Student: The target is a STAS domain-containing protein from Streptomyces: MPPSYEPLHVEIVSLRDHVLVRVRGELDCDTGPDLFATLAPLAHHRVELDFSQVHFMDSTGLNILRSQRRASRQAGGDLCLRLYTPPVRRVLDVTRTFDYLTAPCDA

The starting nanobody, numbered sequentially, is: EVQLVESGGGLVQPGGSLRLSCAASDYISSFLFVGWYRQAPGKGREFVAAILSDGGTSYADSVKGRFTISRDNSKNTVYLQMNSLRAEDTAVYYCAALPSRRAQKPYWGQGTQVTVSS

Structure prediction before any mutation:
Amino acid sequence: MPPSYEPLHVEIVSLRDHVLVRVRGELDCDTGPDLFATLAPLAHHRVELDFSQVHFMDSTGLNILRSQRRASRQAGGDLCLRLYTPPVRRVLDVTRTFDYLTAPCDA
Amino acid sequence: EVQLVESGGGLVQPGGSLRLSCAASDYISSFLFVGWYRQAPGKGREFVAAILSDGGTSYADSVKGRFTISRDNSKNTVYLQMNSLRAEDTAVYYCAALPSRRAQKPYWGQGTQVTVSS
Repeated sequence: MPPSYEPLHVEIVSLRDHVLVRVRGELDCDTGPDLFATLAPLAHHRVELDFSQVHFMDSTGLNILRSQRRASRQAGGDLCLRLYTPPVRRVLDVTRTFDYLTAPCDA
Repeated sequence: EVQLVESGGGLVQPGGSLRLSCAASDYISSFLFVGWYRQAPGKGREFVAAILSDGGTSYADSVKGRFTISRDNSKNTVYLQMNSLRAEDTAVYYCAALPSRRAQKPYWGQGTQVTVSS
């Protein structure tokens, strides 16, 4: 029997001049508020997201990422998606947001 | 497990003030952040303000200059001082916290209602 995946988990790896946030699990309307709550306080930081263990993302998750990148740039920080999975990549391709979200963070 | 309890909500006239409290069941000095979020009826949850473990603060543009977040580690409490309140500040206010860098997810309070009306 394969191991069960938790709905969503977040981990903040560094909190100096830039922040790496590792996320795993599934990102949807039930788990999105946890990701939003984690990212919103970091708007002044340069945040890189590691989604290499995110196995599902829907439009709620996409909207959180887009809105947060916009808010972070307005606040003097940035947010970019550094690593991702094929399911996440497909959502970004279909919505034509891949270039926007994966463009490297500005210094 | 961390428990967060919000208090201080109520009914206030436009231009008035309220002070919200978020009391934690564990030492907040070790928390990566403690923040306030709000949700008006029929709308999504919105970020308001946060205080990070290093004392840094972050505010939504809509509240800058009117709201002040602060922390009292001896009382395990984070405060949100809300001045110059407007009708659009009406919402349920939630406290949320991430206890450490390795925490799996934030903990949420139950919420406290703030109503600004004449």

Tutor: All structures and outcomes here come from prediction rather than measurement, and real binding may differ.

Student: The first step is L52N+R101N+P106R. The binder's L52 grazes target P41, L42 and H45, R101 has no steady contact, and P106 rests on target D34. Quick check on the prediction: gain, loss, or wash?

Tutor: A large loss. R106 hydrogen-bonds to target T38, but both asparagines make only glancing contacts. The pose shifts, pulling binder L32 off target I12 and binder F33 off target A37 and T38. One polar bond probably cannot replace that packing.

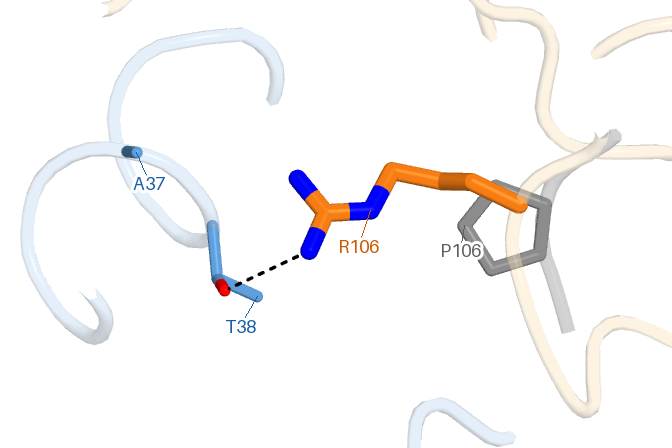
P106R near target A37 and T38, with the old side chain gray, the new one orange and target residues blue. Throughout, dashed lines are the polar contacts of just the one model drawn; the text follows the consensus of the predictions, so the two can differ.

Student: Next is A103F+Q104S+K105R, in CDR3. A103 grazes target V10, K105 grazes V10 and D34, and Q104 hydrogen-bonds to target H9 and R24 while pairing backbones with V10. In deciding what to keep, should we expect worse binding?

Tutor: No, better, and this becomes the incumbent, our best design so far. F103 lies across target H9, V10, E11, R22 and R24. S104 keeps only the backbone bond, while R105 meets target P7 and H9 and forms a salt bridge with D34. The ring's broad coverage plausibly helps, though the three mutations share the credit.

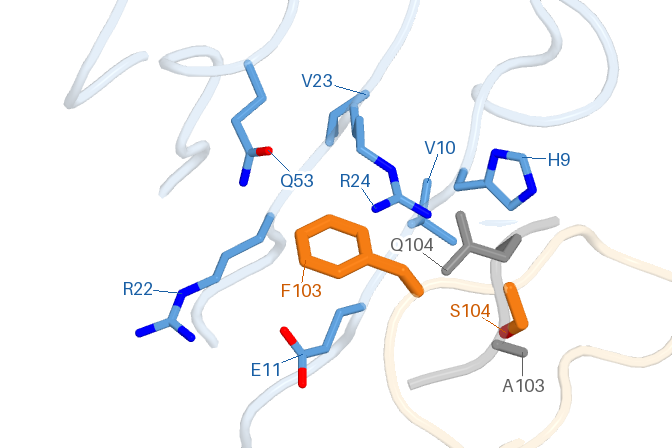
A103F and Q104S beside target H9, V10, E11, R22 and R24.

Student: Binder L98 sits against target V10 and I12, F103 covers that strand patch, and S104 bonds to V10. Does L98F+F103K+S104L make a better binder in the model?

Tutor: No, a much worse one. F98 moves to target A37 and T38, K103 hardly reaches V10, and L104 leans on H9 instead of pairing backbones. Lysine offers no flat face, and the target's nearby arginines may repel it.

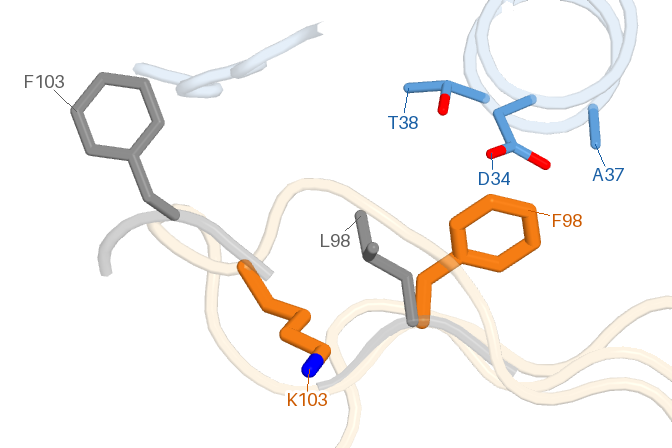
F103K and L98F, with target D34, A37 and T38.

Student: Binder F33 touches target T38 and P41, A50 also touches P41, and R105 bridges to D34. Could F33L+A50S+R105K boost predicted binding?

Tutor: No, it likely reduces it sharply. No reliable pose emerges, so there are no contacts to explain why. Even conservative-looking mutations can be costly together.

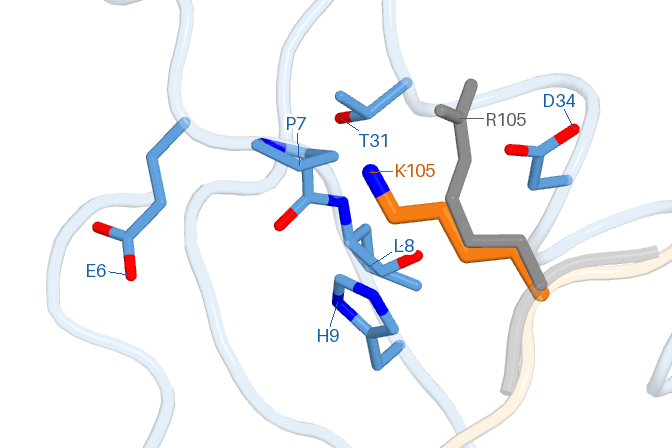
R105K, laid onto the earlier pose, near target P7, H9 and D34.

Student: With A50 on target P41 and F103 on the strands, does A50P+F103Y reduce predicted affinity?

Tutor: Yes, greatly. P50 still meets P41, but Y103 leaves target E11, R22 and R24 and hydrogen-bonds to T38. The hydroxyl may favor another placement, or proline may strain the binder's strand.

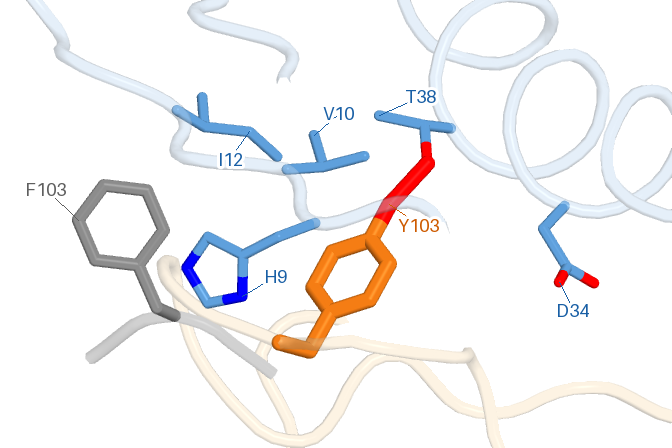
F103Y among target H9, V10 and T38.

Student: Binder S58 touches target P41, F103 the strands, and R105 target P7, H9 and D34. Would S58A+F103A+R105K be predicted to bind less well than the incumbent?

Tutor: Yes, less well. A58 and A103 barely reach the target, and K105 touches D34 without the salt bridge. Undoing two mutations from the second step apparently gives up useful surface.

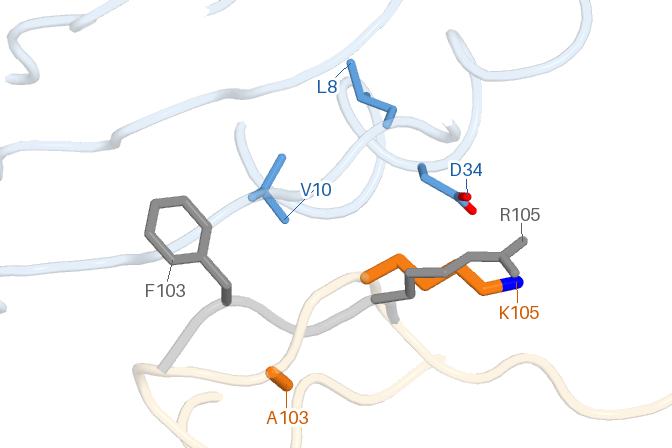
F103A and R105K near target L8, V10 and D34.

Student: Binder R105 and P106 both contact target D34. Is R105N+P106K a predicted gain, loss, or wash?

Tutor: A large loss. K106 hydrogen-bonds to the target's D34 backbone and T38, but N105 makes only faint contacts, and binder W108 loses its bond to D34. Proline's rigidity may help position this end of CDR3.

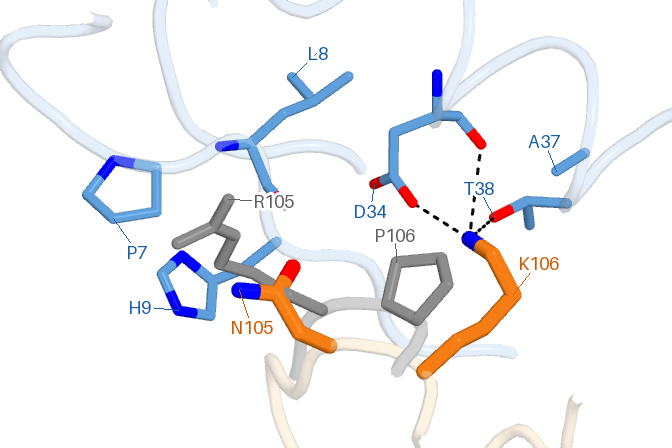
R105N and P106K near target H9, D34, A37 and T38.

Student: F33T+F103H replaces the rings on target T38 and P41 and on the strands. Should we expect it to bind worse?

Tutor: Yes, far worse. T33 keeps only P41, and H103 stays on V10 but turns toward T38. Binder L32 and L98 both leave target I12. Smaller, more polar side chains seem unable to hold the arrangement.

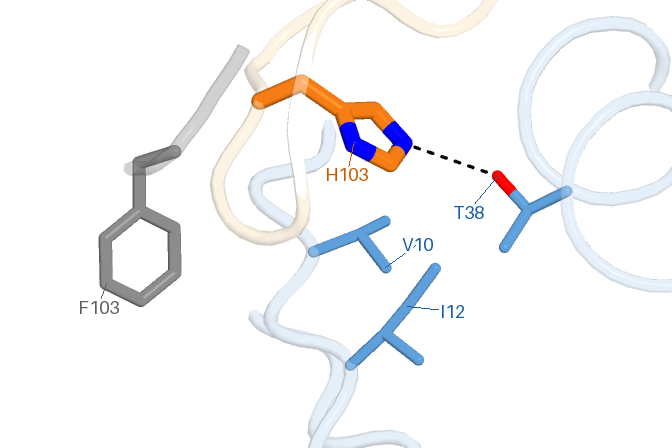
F103H with target V10, I12 and T38.

Student: Binder A50 touches target P41, L98 touches V10 and I12, and R102 forms a salt bridge with E11. Does A50S+L98E+R102Y make a better binder, as modelled?

Tutor: No, a far worse one. S50 keeps P41, and Y102 rests on E11 without the bridge. E98 retains I12 and bonds to T38 but loses V10. Placing a charge among nonpolar side chains is probably expensive.

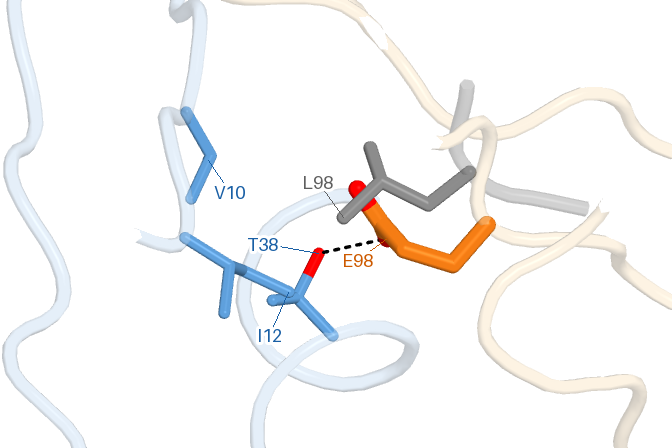
L98E beside target V10, I12 and T38.

Student: Could L98E+R105W boost modelled binding? It alters the contacts with target V10 and I12, and with P7, H9 and D34.

Tutor: No, binding likely drops steeply, and the model finds no dependable pose. E98 is again a suspect, but tryptophan also removes the charge facing D34.

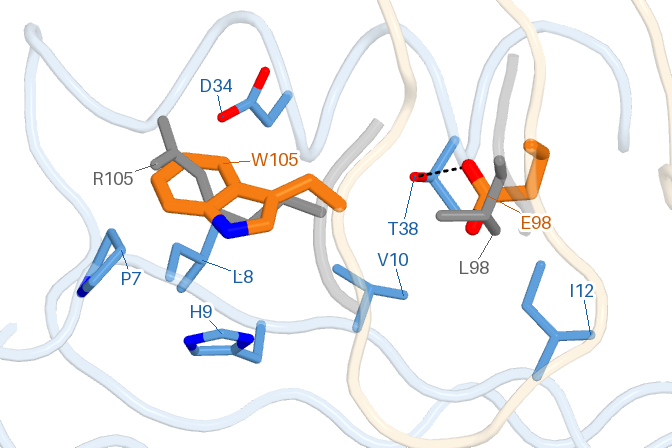
R105W and L98E with target P7, H9, V10, I12 and D34.

Student: Binder A50 and S58 both meet target P41, and F103 covers the strands. Does A50K+S58P+F103W lower predicted affinity?

Tutor: Yes, heavily, again with no trustworthy pose. Lysine could crowd P41 and proline could distort CDR2, so tryptophan cannot be judged on its own.

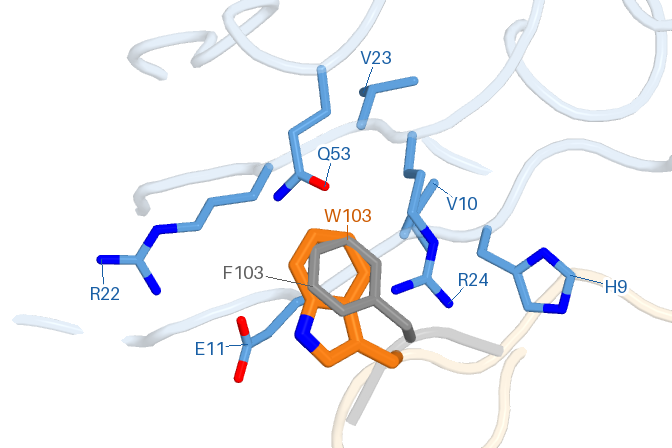
F103W with target H9, V10, E11, R22 and R24.

Student: R102 and F103 both touch target E11. Would R102Y+F103V be expected to bind less well than the incumbent?

Tutor: Yes, less well. Y102 has no lasting contact and V103 only brushes target V10. Valine is hydrophobic but probably too short to span the patch.

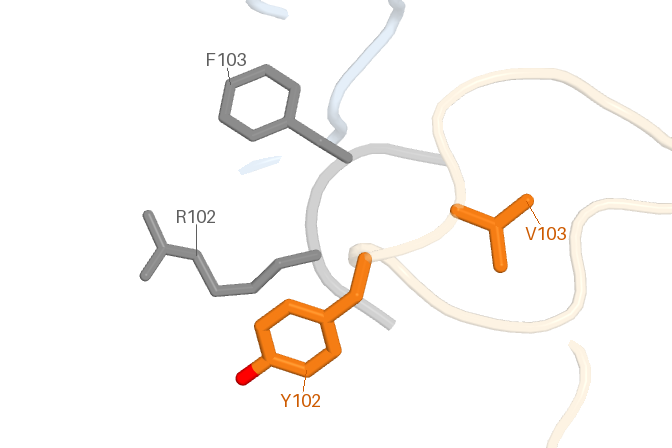
F103V and R102Y, with no target residue close enough to draw.

Student: L32, in CDR1, rests on target I12, and R102 has its bridge to E11. What is the forecast for L32F+R102G: gain, loss, or wash?

Tutor: A gain, giving a new incumbent. F32 keeps I12 and also reaches target L42, while G102 just skims V10 and E11. The salt bridge is evidently dispensable here. The larger ring may fill space better, or glycine may ease the loop's turn.

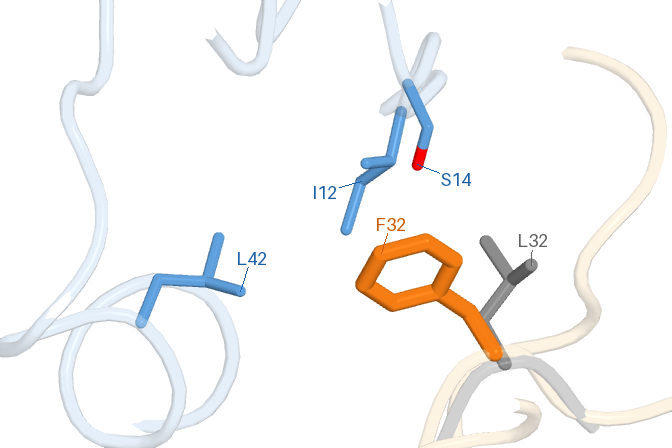
L32F near target I12, S14 and L42.

Student: Binder L52 grazes target P41, L42 and H45, and P99 has no steady contact. Before we choose, should L52F+P99R bind worse in the model?

Tutor: No, about the same, so the incumbent stays. F52 settles onto all three residues, but binder F32 loses L42, and R99 makes no stable contact. The packing gained and lost may cancel.

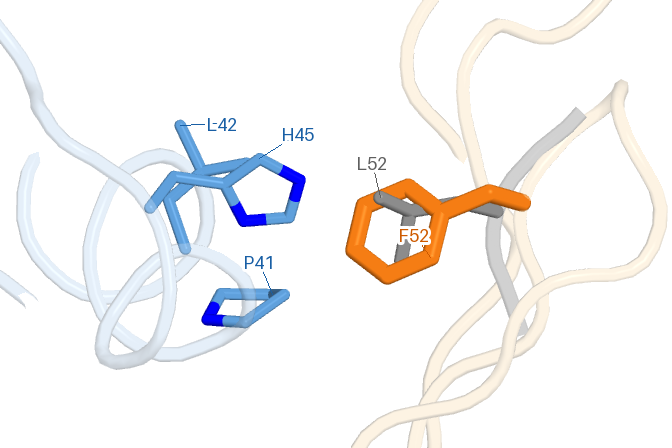
L52F against target P41, L42 and H45.

Student: F32 touches target I12 and L42, and F103 still spans the strands. Does F32M+F103L make a better predicted binder?

Tutor: No, it's about level and is not kept. M32 touches target I12 and L15, and L103 covers the same five residues as phenylalanine. This suggests position 103 needs nonpolar reach more than aromaticity.

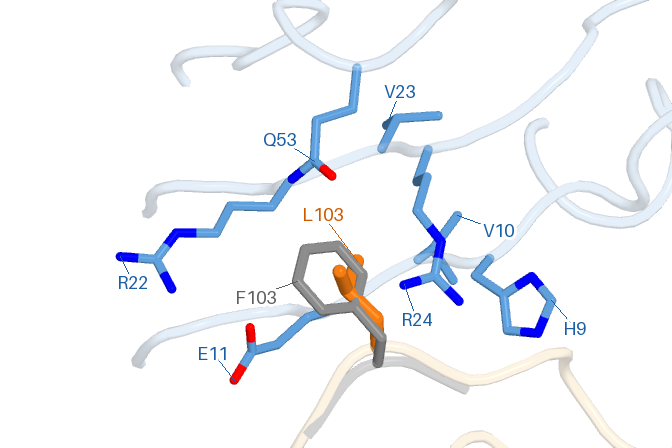
F103L over target H9, V10, E11, R22 and R24.

Student: Could F32L+S104H+P106Q boost predicted binding? F32 sits on target I12 and L42, S104 pairs with V10, and P106 touches D34.

Tutor: No, it likely reduces it. L32 loses L42, H104 keeps the backbone bond, and Q106 adds target A37 and a hydrogen bond to T38. As with the earlier proline replacements, reaching T38 brings no net benefit, perhaps because the loop loosens.

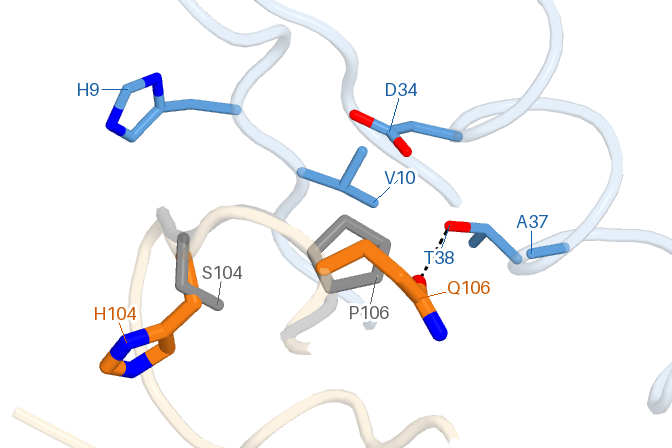
P106Q and S104H near target H9, V10, D34 and T38.

Student: With L98 on target V10 and I12, and F103 on the strands, does L98N+F103M reduce computed affinity?

Tutor: Yes, it does. M103 preserves the five contacts, whereas N98, like glutamate earlier, trades V10 for a bond to target T38. That makes the polar residue at 98 the likelier cause.

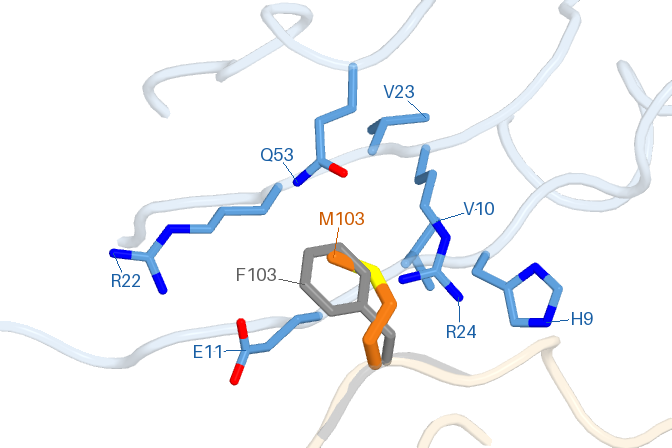
F103M over target H9, V10, E11, R22 and R24.

Student: L52 only skims target P41, L42 and H45, L98 touches V10 and I12, and P99 has no steady partner. Would L52F+L98I+P99R be predicted to bind less well than the incumbent?

Tutor: No, better, and it takes over. F52 packs against its three neighbors, I98 keeps V10 and I12, and R99 stays free. Binder F32 swaps target L42 for S14, F33 gains I12, and the G102 backbone bonds to target E11. Since L52F+P99R alone was level, L98I appears to tip the balance, perhaps because its branched shape seats the loop better.

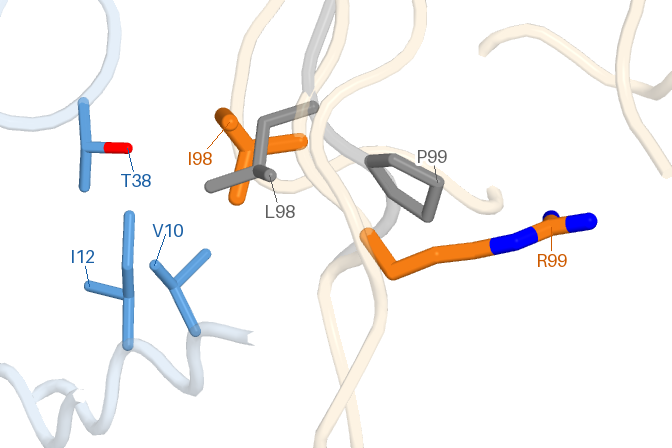
L98I and P99R, with target V10, I12 and T38.

Student: F52 now lies on target P41, L42 and H45, and F103 spans the strands, including V23. Is F52W+F103D a predicted gain, loss, or wash?

Tutor: A large loss. W52 loses H45, D103 scarcely meets H9 and V10, and binder F33 leaves target I12 and T38. A short, charged side chain probably cannot cover the strand patch, particularly beside the target's acidic E11.

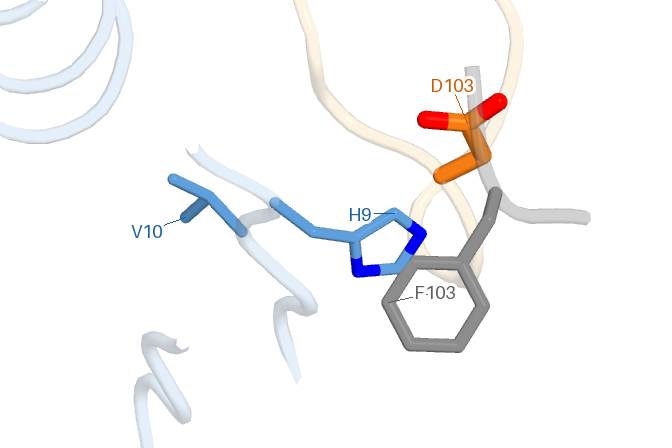
F103D near target H9 and V10.

Student: Which design comes out best overall?

Tutor: The one carrying L32F+L52F+L98I+P99R+R102G+A103F+Q104S+K105R. It is predicted to bind far better than the start, with a confidently modelled interface: EVQLVESGGGLVQPGGSLRLSCAASDYISSFFFVGWYRQAPGKGREFVAAIFSDGGTSYADSVKGRFTISRDNSKNTVYLQMNSLRAEDTAVYYCAAIRSRGFSRPYWGQGTQVTVSS

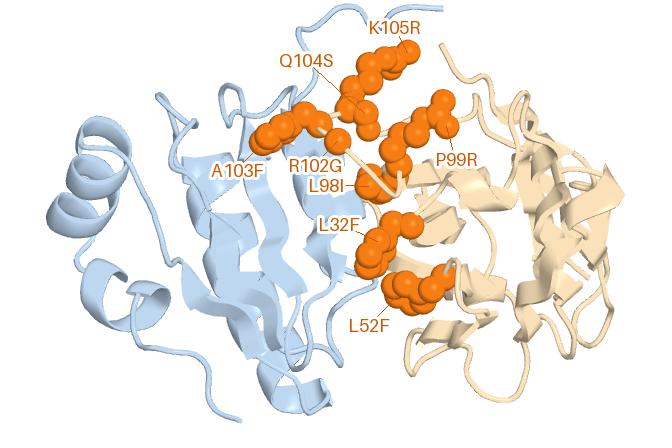
The whole final complex, with the target pale blue, the binder pale orange and side chains that differ from the start as orange spheres.

Student: So what does this target want from a binder?

Tutor: The predictions favor nonpolar coverage of its strands and the adjacent helix. Binder position 103 needs enough reach to span target H9 to E11 and R22 to R24. Phenylalanine does this, and leucine looks tolerable. Position 98 favors an aliphatic residue, especially isoleucine, on target V10 and I12, with binder F32 also covering I12. Serine suffices at 104, where the backbone pairs with V10.

Around the helix, the favored designs keep binder F33, F47 and a small A50 against target P41, joined by F52 in the best one. Binder Y37 and W108 hydrogen-bond to target A37 and D34. They also keep R105 and P106, although R105 ends up touching only target P7.

The predictions argue against short or polar residues at 103, polar ones at 98, and trading packing for a hydrogen bond to target T38. Mutations always came in groups, so each preference is an inference.